# Tuning a minibinder for a DUF6378 protein

The target, a DUF6378 domain-containing protein from Pseudomonadaceae: MRAPDFLKAGLGHMQDRAVTYDKPQGERSMGMTVALANVLLAEKLREPLSEEDGWNFMELLKLVRSKQGEFKADNYEDRAAYAGLAGEAAFDERGPKAADQDCIFIEAAPPAGGRS

The starting minibinder, 89 residues long: NKISDKQLEQLLARFKAQAAQLAYAVKKNPKKGLRQIDIFFDQAEIFRLIAEFLSPEQRKELEKVLNEVEKELKKAEKEAEKLEKEEEQ

Predicted structure:
Amino acid sequence: MRAPDFLKAGLGHMQDRAVTYDKPQGERSMGMTVALANVLLAEKLREPLSEEDGWNFMELLKLVRSKQGEFKADNYEDRAAYAGLAGEAAFDERGPKAADQDCIFIEAAPPAGGRS
Amino acid sequence: NKISDKQLEQLLARFKAQAAQLAYAVKKNPKKGLRQIDIFFDQAEIFRLIAEFLSPEQRKELEKVLNEVEKELKKAEKEAEKLEKEEEQ
Repeated sequence: MRAPDFLKAGLGHMQDRAVTYDKPQGERSMGMTVALANVLLAEKLREPLSEEDGWNFMELLKLVRSKQGEFKADNYEDRAAYAGLAGEAAFDERGPKAADQDCIFIEAAPPAGGRS
Repeated sequence: NKISDKQLEQLLARFKAQAAQLAYAVKKNPKKGLRQIDIFFDQAEIFRLIAEFLSPEQRKELEKVLNEVEKELKKAEKEAEKLEKEEEQ
């Protein structure tokens, strides 16, 4: 495998995830995961974890696993996908916004995934 | 001081519901779904790390739910692998 192949596989995994269980119109799985972690750890955290933080933890998990045993392409393919998902979450949270109305309705509406 | 038992129960129910949705999707499309089970388990490992910071009672309840989900998804994984092999033949 060459470097682009890991990125192409990571893209494929991310797209398959979106059609399998993490659909853009539904509750984002990392959003639910960090919400649960924030409730469980409320007294231990200086501030709530973000979805970006969740994907960054997944990257670290894969980094550690990649050093534990035989070569597995999945560890690197997944890190590529997780980096993209972290960037998407960061963009949704603090990137340029298309409309201020979305910010006004965020408290009352389910999160928008923003996926293409 | 801690989250209420009701809040924990509701969040764990949502987590189990998402695992059930994945198990169903995997049965509908084994080739795409098998890889997604592995990714879901990686995501669930976040909770195993968090468990070290919980009260003994909260940890026991979280670990019980994680073990139930893992068992159900591993069962779905085995069924999907069997279906995938049958389709290849």

The site is mostly helical. The binder's first two helices cover a hydrophobic stretch around target Leu36 and Leu40 and a more polar region around target Arg17, Lys62 and Asp78. All structures and binding effects here are model predictions, and experiments might disagree.

Each design adds substitutions to the reference, the best design so far. Residues are the binder's unless marked as the target's.

## p.Lys32His/p.Asp42Met/p.Gln43Tyr

In helix 2, Lys32 touches target Asp16, Asp42 forms salt bridges with target Lys62 and Arg65, and Gln43 hydrogen-bonds to target Arg17, Ser29 and Thr33. What happens when all three change?

Predicted binding is weaker, and no reliable pose emerges. Losing polar partnerships is a plausible cause.

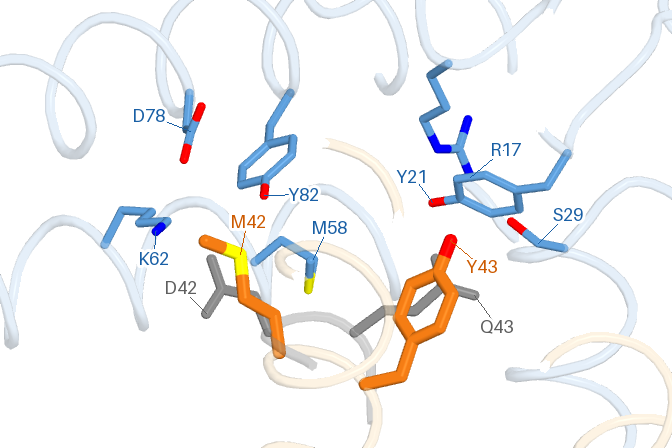
p.Gln43Tyr/p.Asp42Met overlaid on the earlier pose near target Ser29 and Lys62, with old side chains gray, new ones orange and target residues blue. Throughout, dashed lines are the polar contacts of just the one model drawn; the text follows the consensus of the predictions, so the two can differ.

## p.Arg35Tyr/p.Phe40His/p.Phe53Trp

Along helix 2, Arg35 pairs with target Asp74 and Asp78, Phe40 meets target Tyr21, and Phe53 meets target Lys44. How do these aromatic replacements fare?

They weaken predicted binding. The binder's placement is uncertain, so contacts cannot say why.

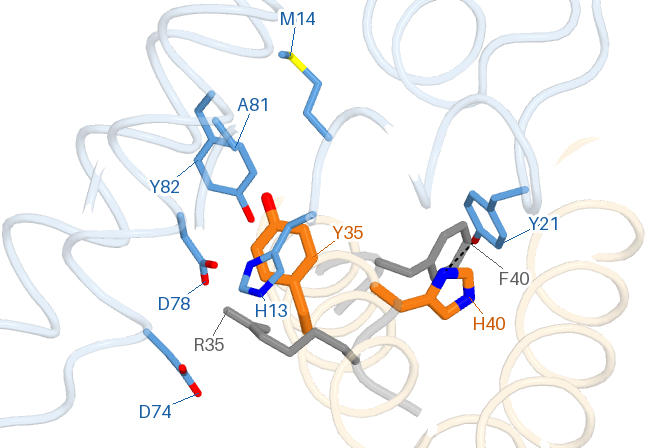
p.Arg35Tyr/p.Phe40His near target Tyr21, Asp74 and Asp78.

## p.Lys2Glu/p.Leu12Ala

In helix 1, Lys2 grazes target Glu43 and Leu12 rests on target Leu36. What follows from reversing one charge and trimming the leucine?

Binding is predicted to be weaker, with no dependable pose. Charge repulsion or lost packing could contribute.

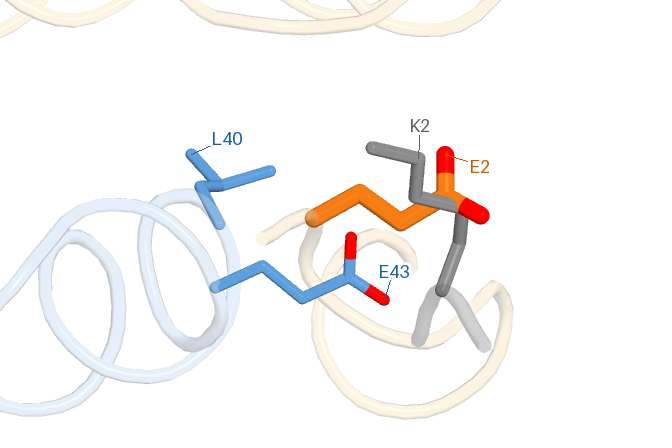
p.Lys2Glu overlaid on the earlier pose near target Leu40 and Glu43.

## p.Phe47Leu

Phe47, in helix 2, lies against target Thr33 and Leu36. What does a smaller hydrophobic residue do?

Predicted binding is stronger, and this design becomes the reference. Leu47 keeps both contacts, while Phe15 reaches target Leu36 and Asp42 hydrogen-bonds to target Tyr82. Less bulk may let the helices settle better.

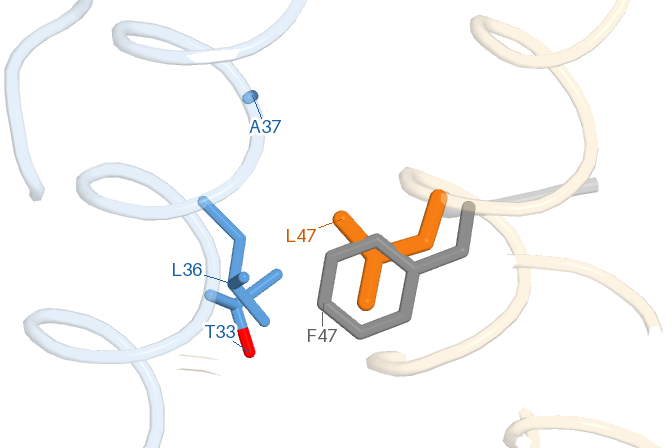
p.Phe47Leu beside target Thr33, Leu36 and Ala37.

## p.Leu8Met/p.Phe40Pro

Leu8 in helix 1 contacts target Leu40, and Phe40 contacts target Tyr21. How do methionine and proline compare?

Predicted binding is far weaker, without a trustworthy pose. Proline probably disrupts helix 2, though its effect is not isolated.

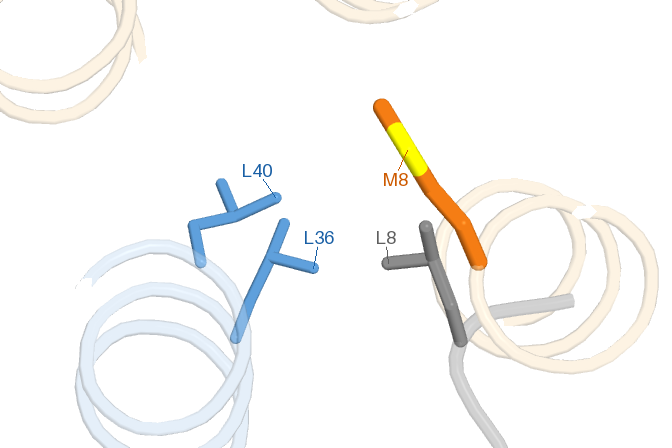
p.Leu8Met beside target Leu36 and Leu40.

## p.Glu45Gln/p.Leu47Phe

Glu45 in helix 2 touches target Leu61, and Leu47 touches target Thr33 and Leu36. What if the charge goes and the ring returns?

The pair weakens predicted binding. Both positions keep their partners, but the earlier single substitution points to phenylalanine's bulk.

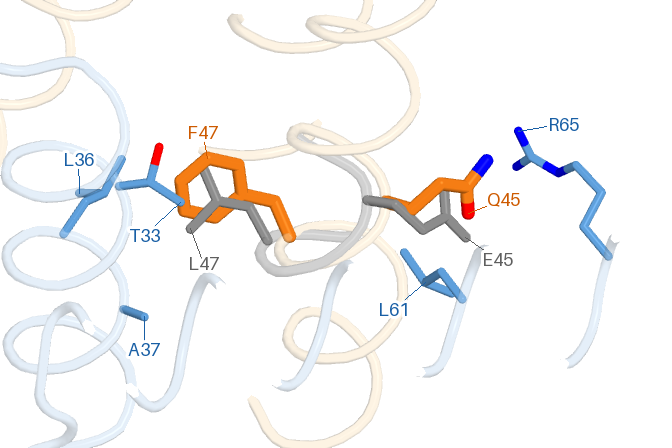
p.Leu47Phe/p.Glu45Gln near target Thr33, Leu36 and Leu61.

## p.Lys28Gln/p.Arg35Gln/p.Ile50Phe

Lys28 in helix 1 has no steady partner, Arg35 bridges to target Asp74 and Asp78, and Ile50 in helix 2 meets target Ala37, Leu40 and Leu41. What does replacing them do?

Predicted binding is weaker. Gln35 loses the salt bridges, and Phe50 trades target Leu40 for target Phe57. Either change could be responsible.

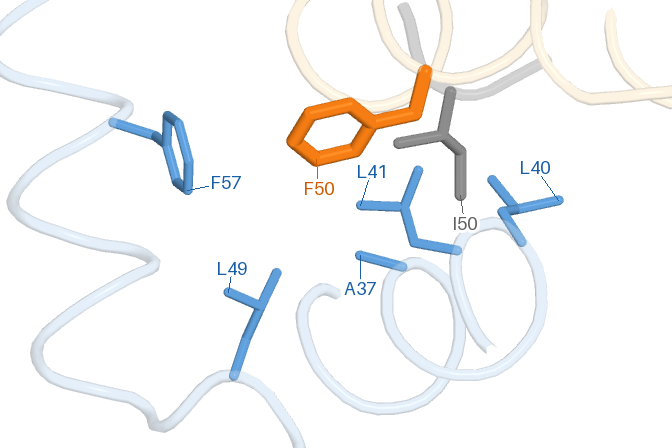
p.Ile50Phe among target Ala37, Leu40, Leu41 and Phe57.

## p.Gln36Leu

Gln36, in helix 2, hydrogen-bonds to the backbone of target His13 and touches target Arg17. How does a nonpolar replacement fare?

It gives weaker predicted binding. Leu36 contacts target Arg17 and Thr20, but its branched, nonpolar side chain may fit these polar surroundings poorly.

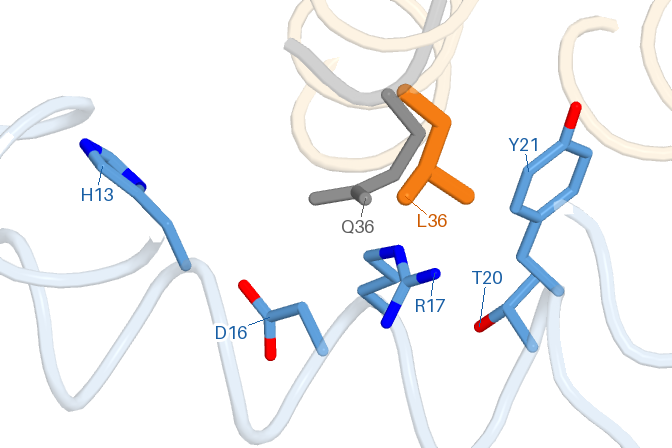
p.Gln36Leu near target His13, Arg17 and Thr20.

## p.Arg14Glu/p.Arg35Trp/p.Ile39Val

Arg14 in helix 1 pairs with target Glu27, and Arg35 with target Asp74 and Asp78. Ile39 in helix 2 touches target Tyr82. What comes of exchanging all three?

Stronger predicted binding makes this the reference. Trp35 lies against target His13, Ala81 and Tyr82 and hydrogen-bonds to target Asp78. Val39 adds target Trp55, while Glu14 keeps only target Met32. The new packing may outweigh the lost salt bridges.

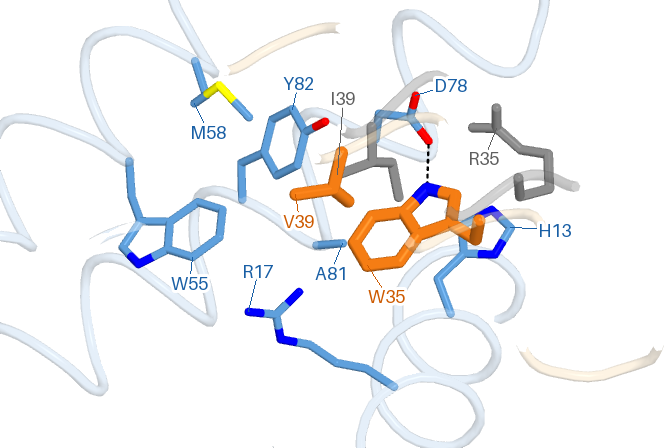
p.Arg35Trp/p.Ile39Val among target His13, Trp55, Asp78 and Tyr82.

## p.Trp35Met

Trp35 spans target His13, Asp78, Ala81 and Tyr82. What happens with flexible methionine there?

Predicted binding is far weaker. Met35 retains only target His13, suggesting that tryptophan's broad ring and hydrogen-bond donor matter greatly.

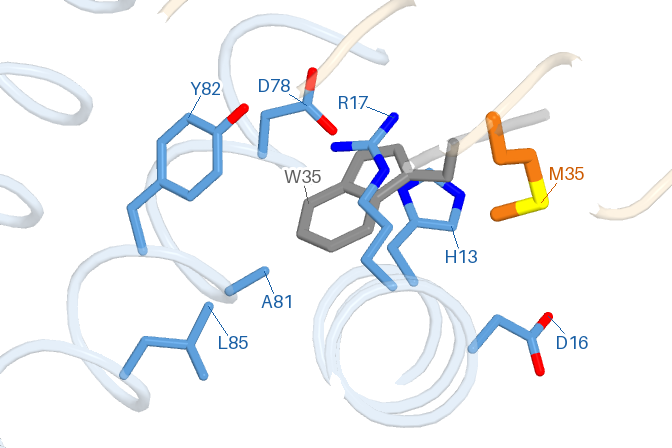
p.Trp35Met near target His13, Asp78, Ala81 and Tyr82.

## p.Leu12Tyr/p.Glu14Leu/p.Gln36Phe

Leu12 touches target Leu36, Glu14 touches target Met32, and Gln36 now hydrogen-bonds to target Arg17. How does this combination compare?

Predicted binding is about the same, so the reference stays. Tyr12 and Leu14 keep those partners, while Phe36 loses the bond but spreads onto target Asp16 and Tyr21. Gains and losses may cancel.

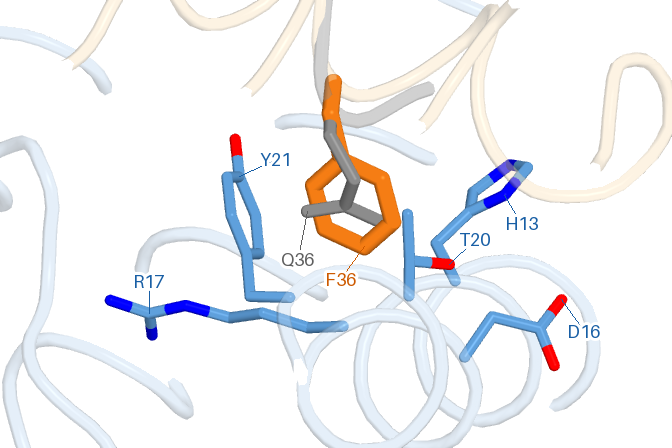
p.Gln36Phe near target Asp16, Arg17, Thr20 and Tyr21.

## p.Gln18Tyr/p.Leu54Ala

Gln18 in helix 1 only brushes target Glu27 and Ser29, and Leu54, in a loop, meets target Leu40. What if one grows and the other shrinks?

Binding is predicted to be stronger, and both substitutions enter the reference. Tyr18 hydrogen-bonds to target Tyr21 and covers target Ser29 and Met32, while Ala54 still reaches target Leu40. The ring may fill spare space, though neither substitution is tested alone.

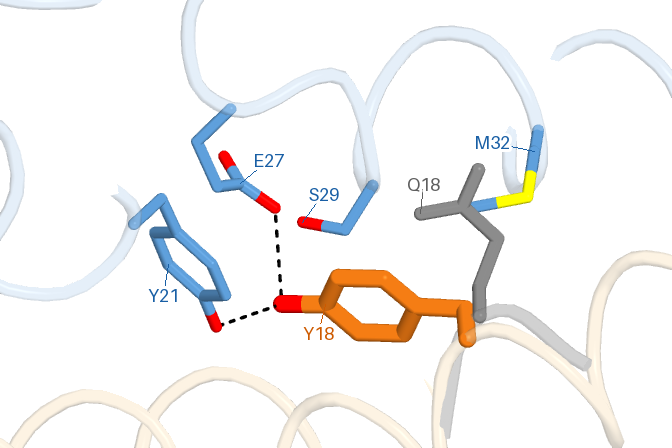
p.Gln18Tyr among target Tyr21, Ser29 and Met32.

## p.Tyr18Phe

Tyr18 both touches and hydrogen-bonds to target Tyr21. Does its hydroxyl matter?

Predicted binding is essentially unchanged, and the reference keeps tyrosine. Phe18 preserves the packing without the bond, so the hydroxyl seems dispensable.

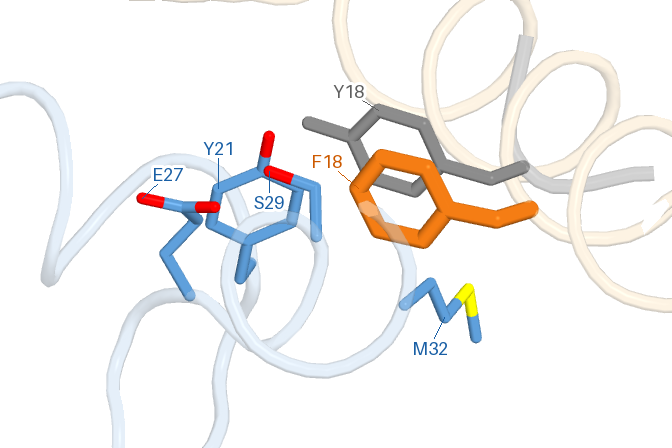
p.Tyr18Phe among target Tyr21, Ser29 and Met32.

## p.Leu47Trp/p.Phe53Arg

Leu47 sits against target Thr33, Leu36 and Ala37, and Phe53 against target Leu41 and Lys44. What do added bulk and charge bring?

They bring weaker predicted binding. Trp47 hydrogen-bonds to target Thr33, but Leu12 and Phe15 lose target Leu36, and Arg53 loses target Lys44. Crowding and charge repulsion are both plausible.

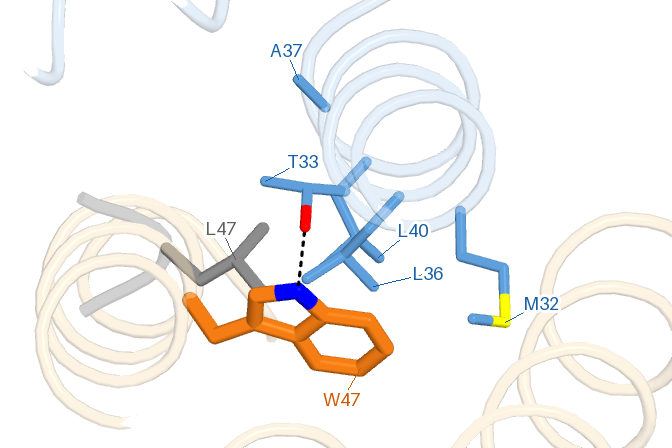
p.Leu47Trp near target Met32, Thr33 and Leu36.

## p.Gln36Ser

In this reference, Gln36 touches target Arg17 and Tyr21 without hydrogen bonding. How does a short polar residue fare?

Predicted binding is stronger, and Ser36 joins the reference. It only skims target Arg17, Thr20 and Tyr21, so the contacts do not explain the gain.

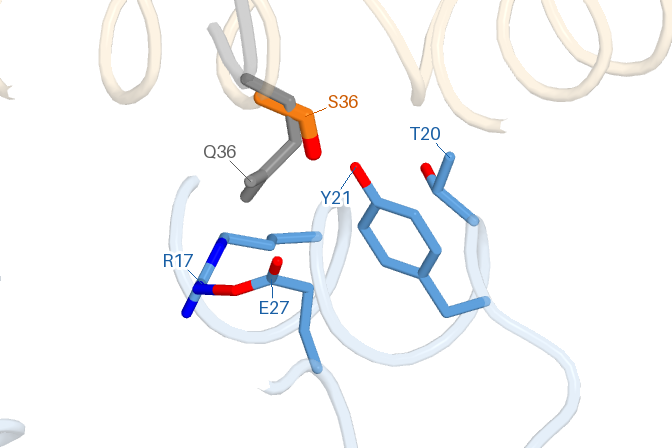
p.Gln36Ser near target Arg17, Thr20 and Tyr21.

## p.Gln43Val

Gln43 hydrogen-bonds to target Ser29 and contacts target Met30, Thr33 and Met58. What does valine do here?

It weakens predicted binding. Val43 keeps only target Thr33 and Met58, probably because it lacks glutamine's reach and polar tip.

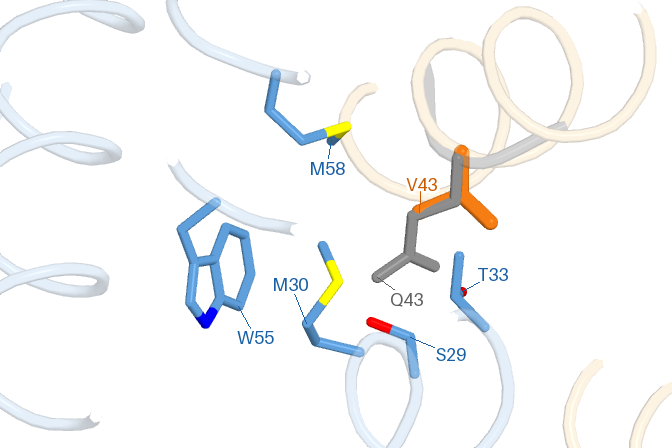
p.Gln43Val near target Ser29, Met30, Thr33 and Met58.

## What this target wants

The best design overall carries p.Arg14Glu/p.Gln18Tyr/p.Arg35Trp/p.Gln36Ser/p.Ile39Val/p.Phe47Leu/p.Leu54Ala. Its predicted binding is far stronger than the starting design's, and its interface is modelled with confidence.

Its sequence: NKISDKQLEQLLAEFKAYAAQLAYAVKKNPKKGLWSIDVFFDQAEILRLIAEFASPEQRKELEKVLNEVEKELKKAEKEAEKLEKEEEQ

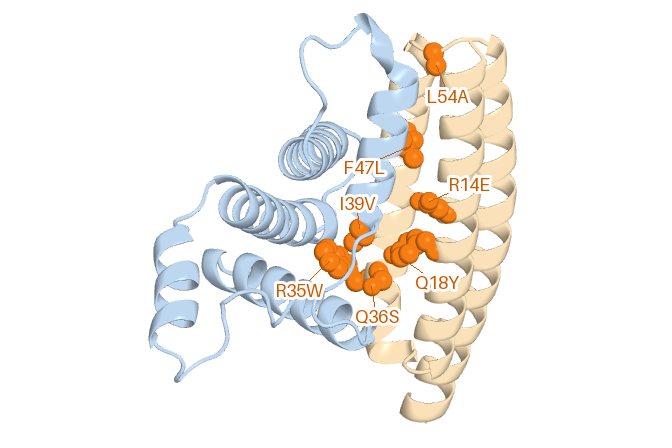
The final complex, with the target pale blue, the binder pale orange and substituted side chains as orange spheres.

The predictions favor tryptophan at binder position 35, against target His13, Asp78 and Tyr82, and an aromatic ring at 18, near target Ser29 and Met32. The hydrophobic stretch around target Leu36 and Leu40 appears to suit medium aliphatic residues such as Leu12, Leu47 and Ile50. Among polar residues, they favor small serine at 36 and glutamine at 43 to reach target Ser29. Asp42 retains its salt bridges to target Lys62 and Arg65, though it is never changed alone.

The predictions argue against methionine at 35, leucine at 36, valine at 43 and phenylalanine at 47. Less certainly, because they come with other substitutions, tryptophan at 47 and proline within helix 2 are also disfavored.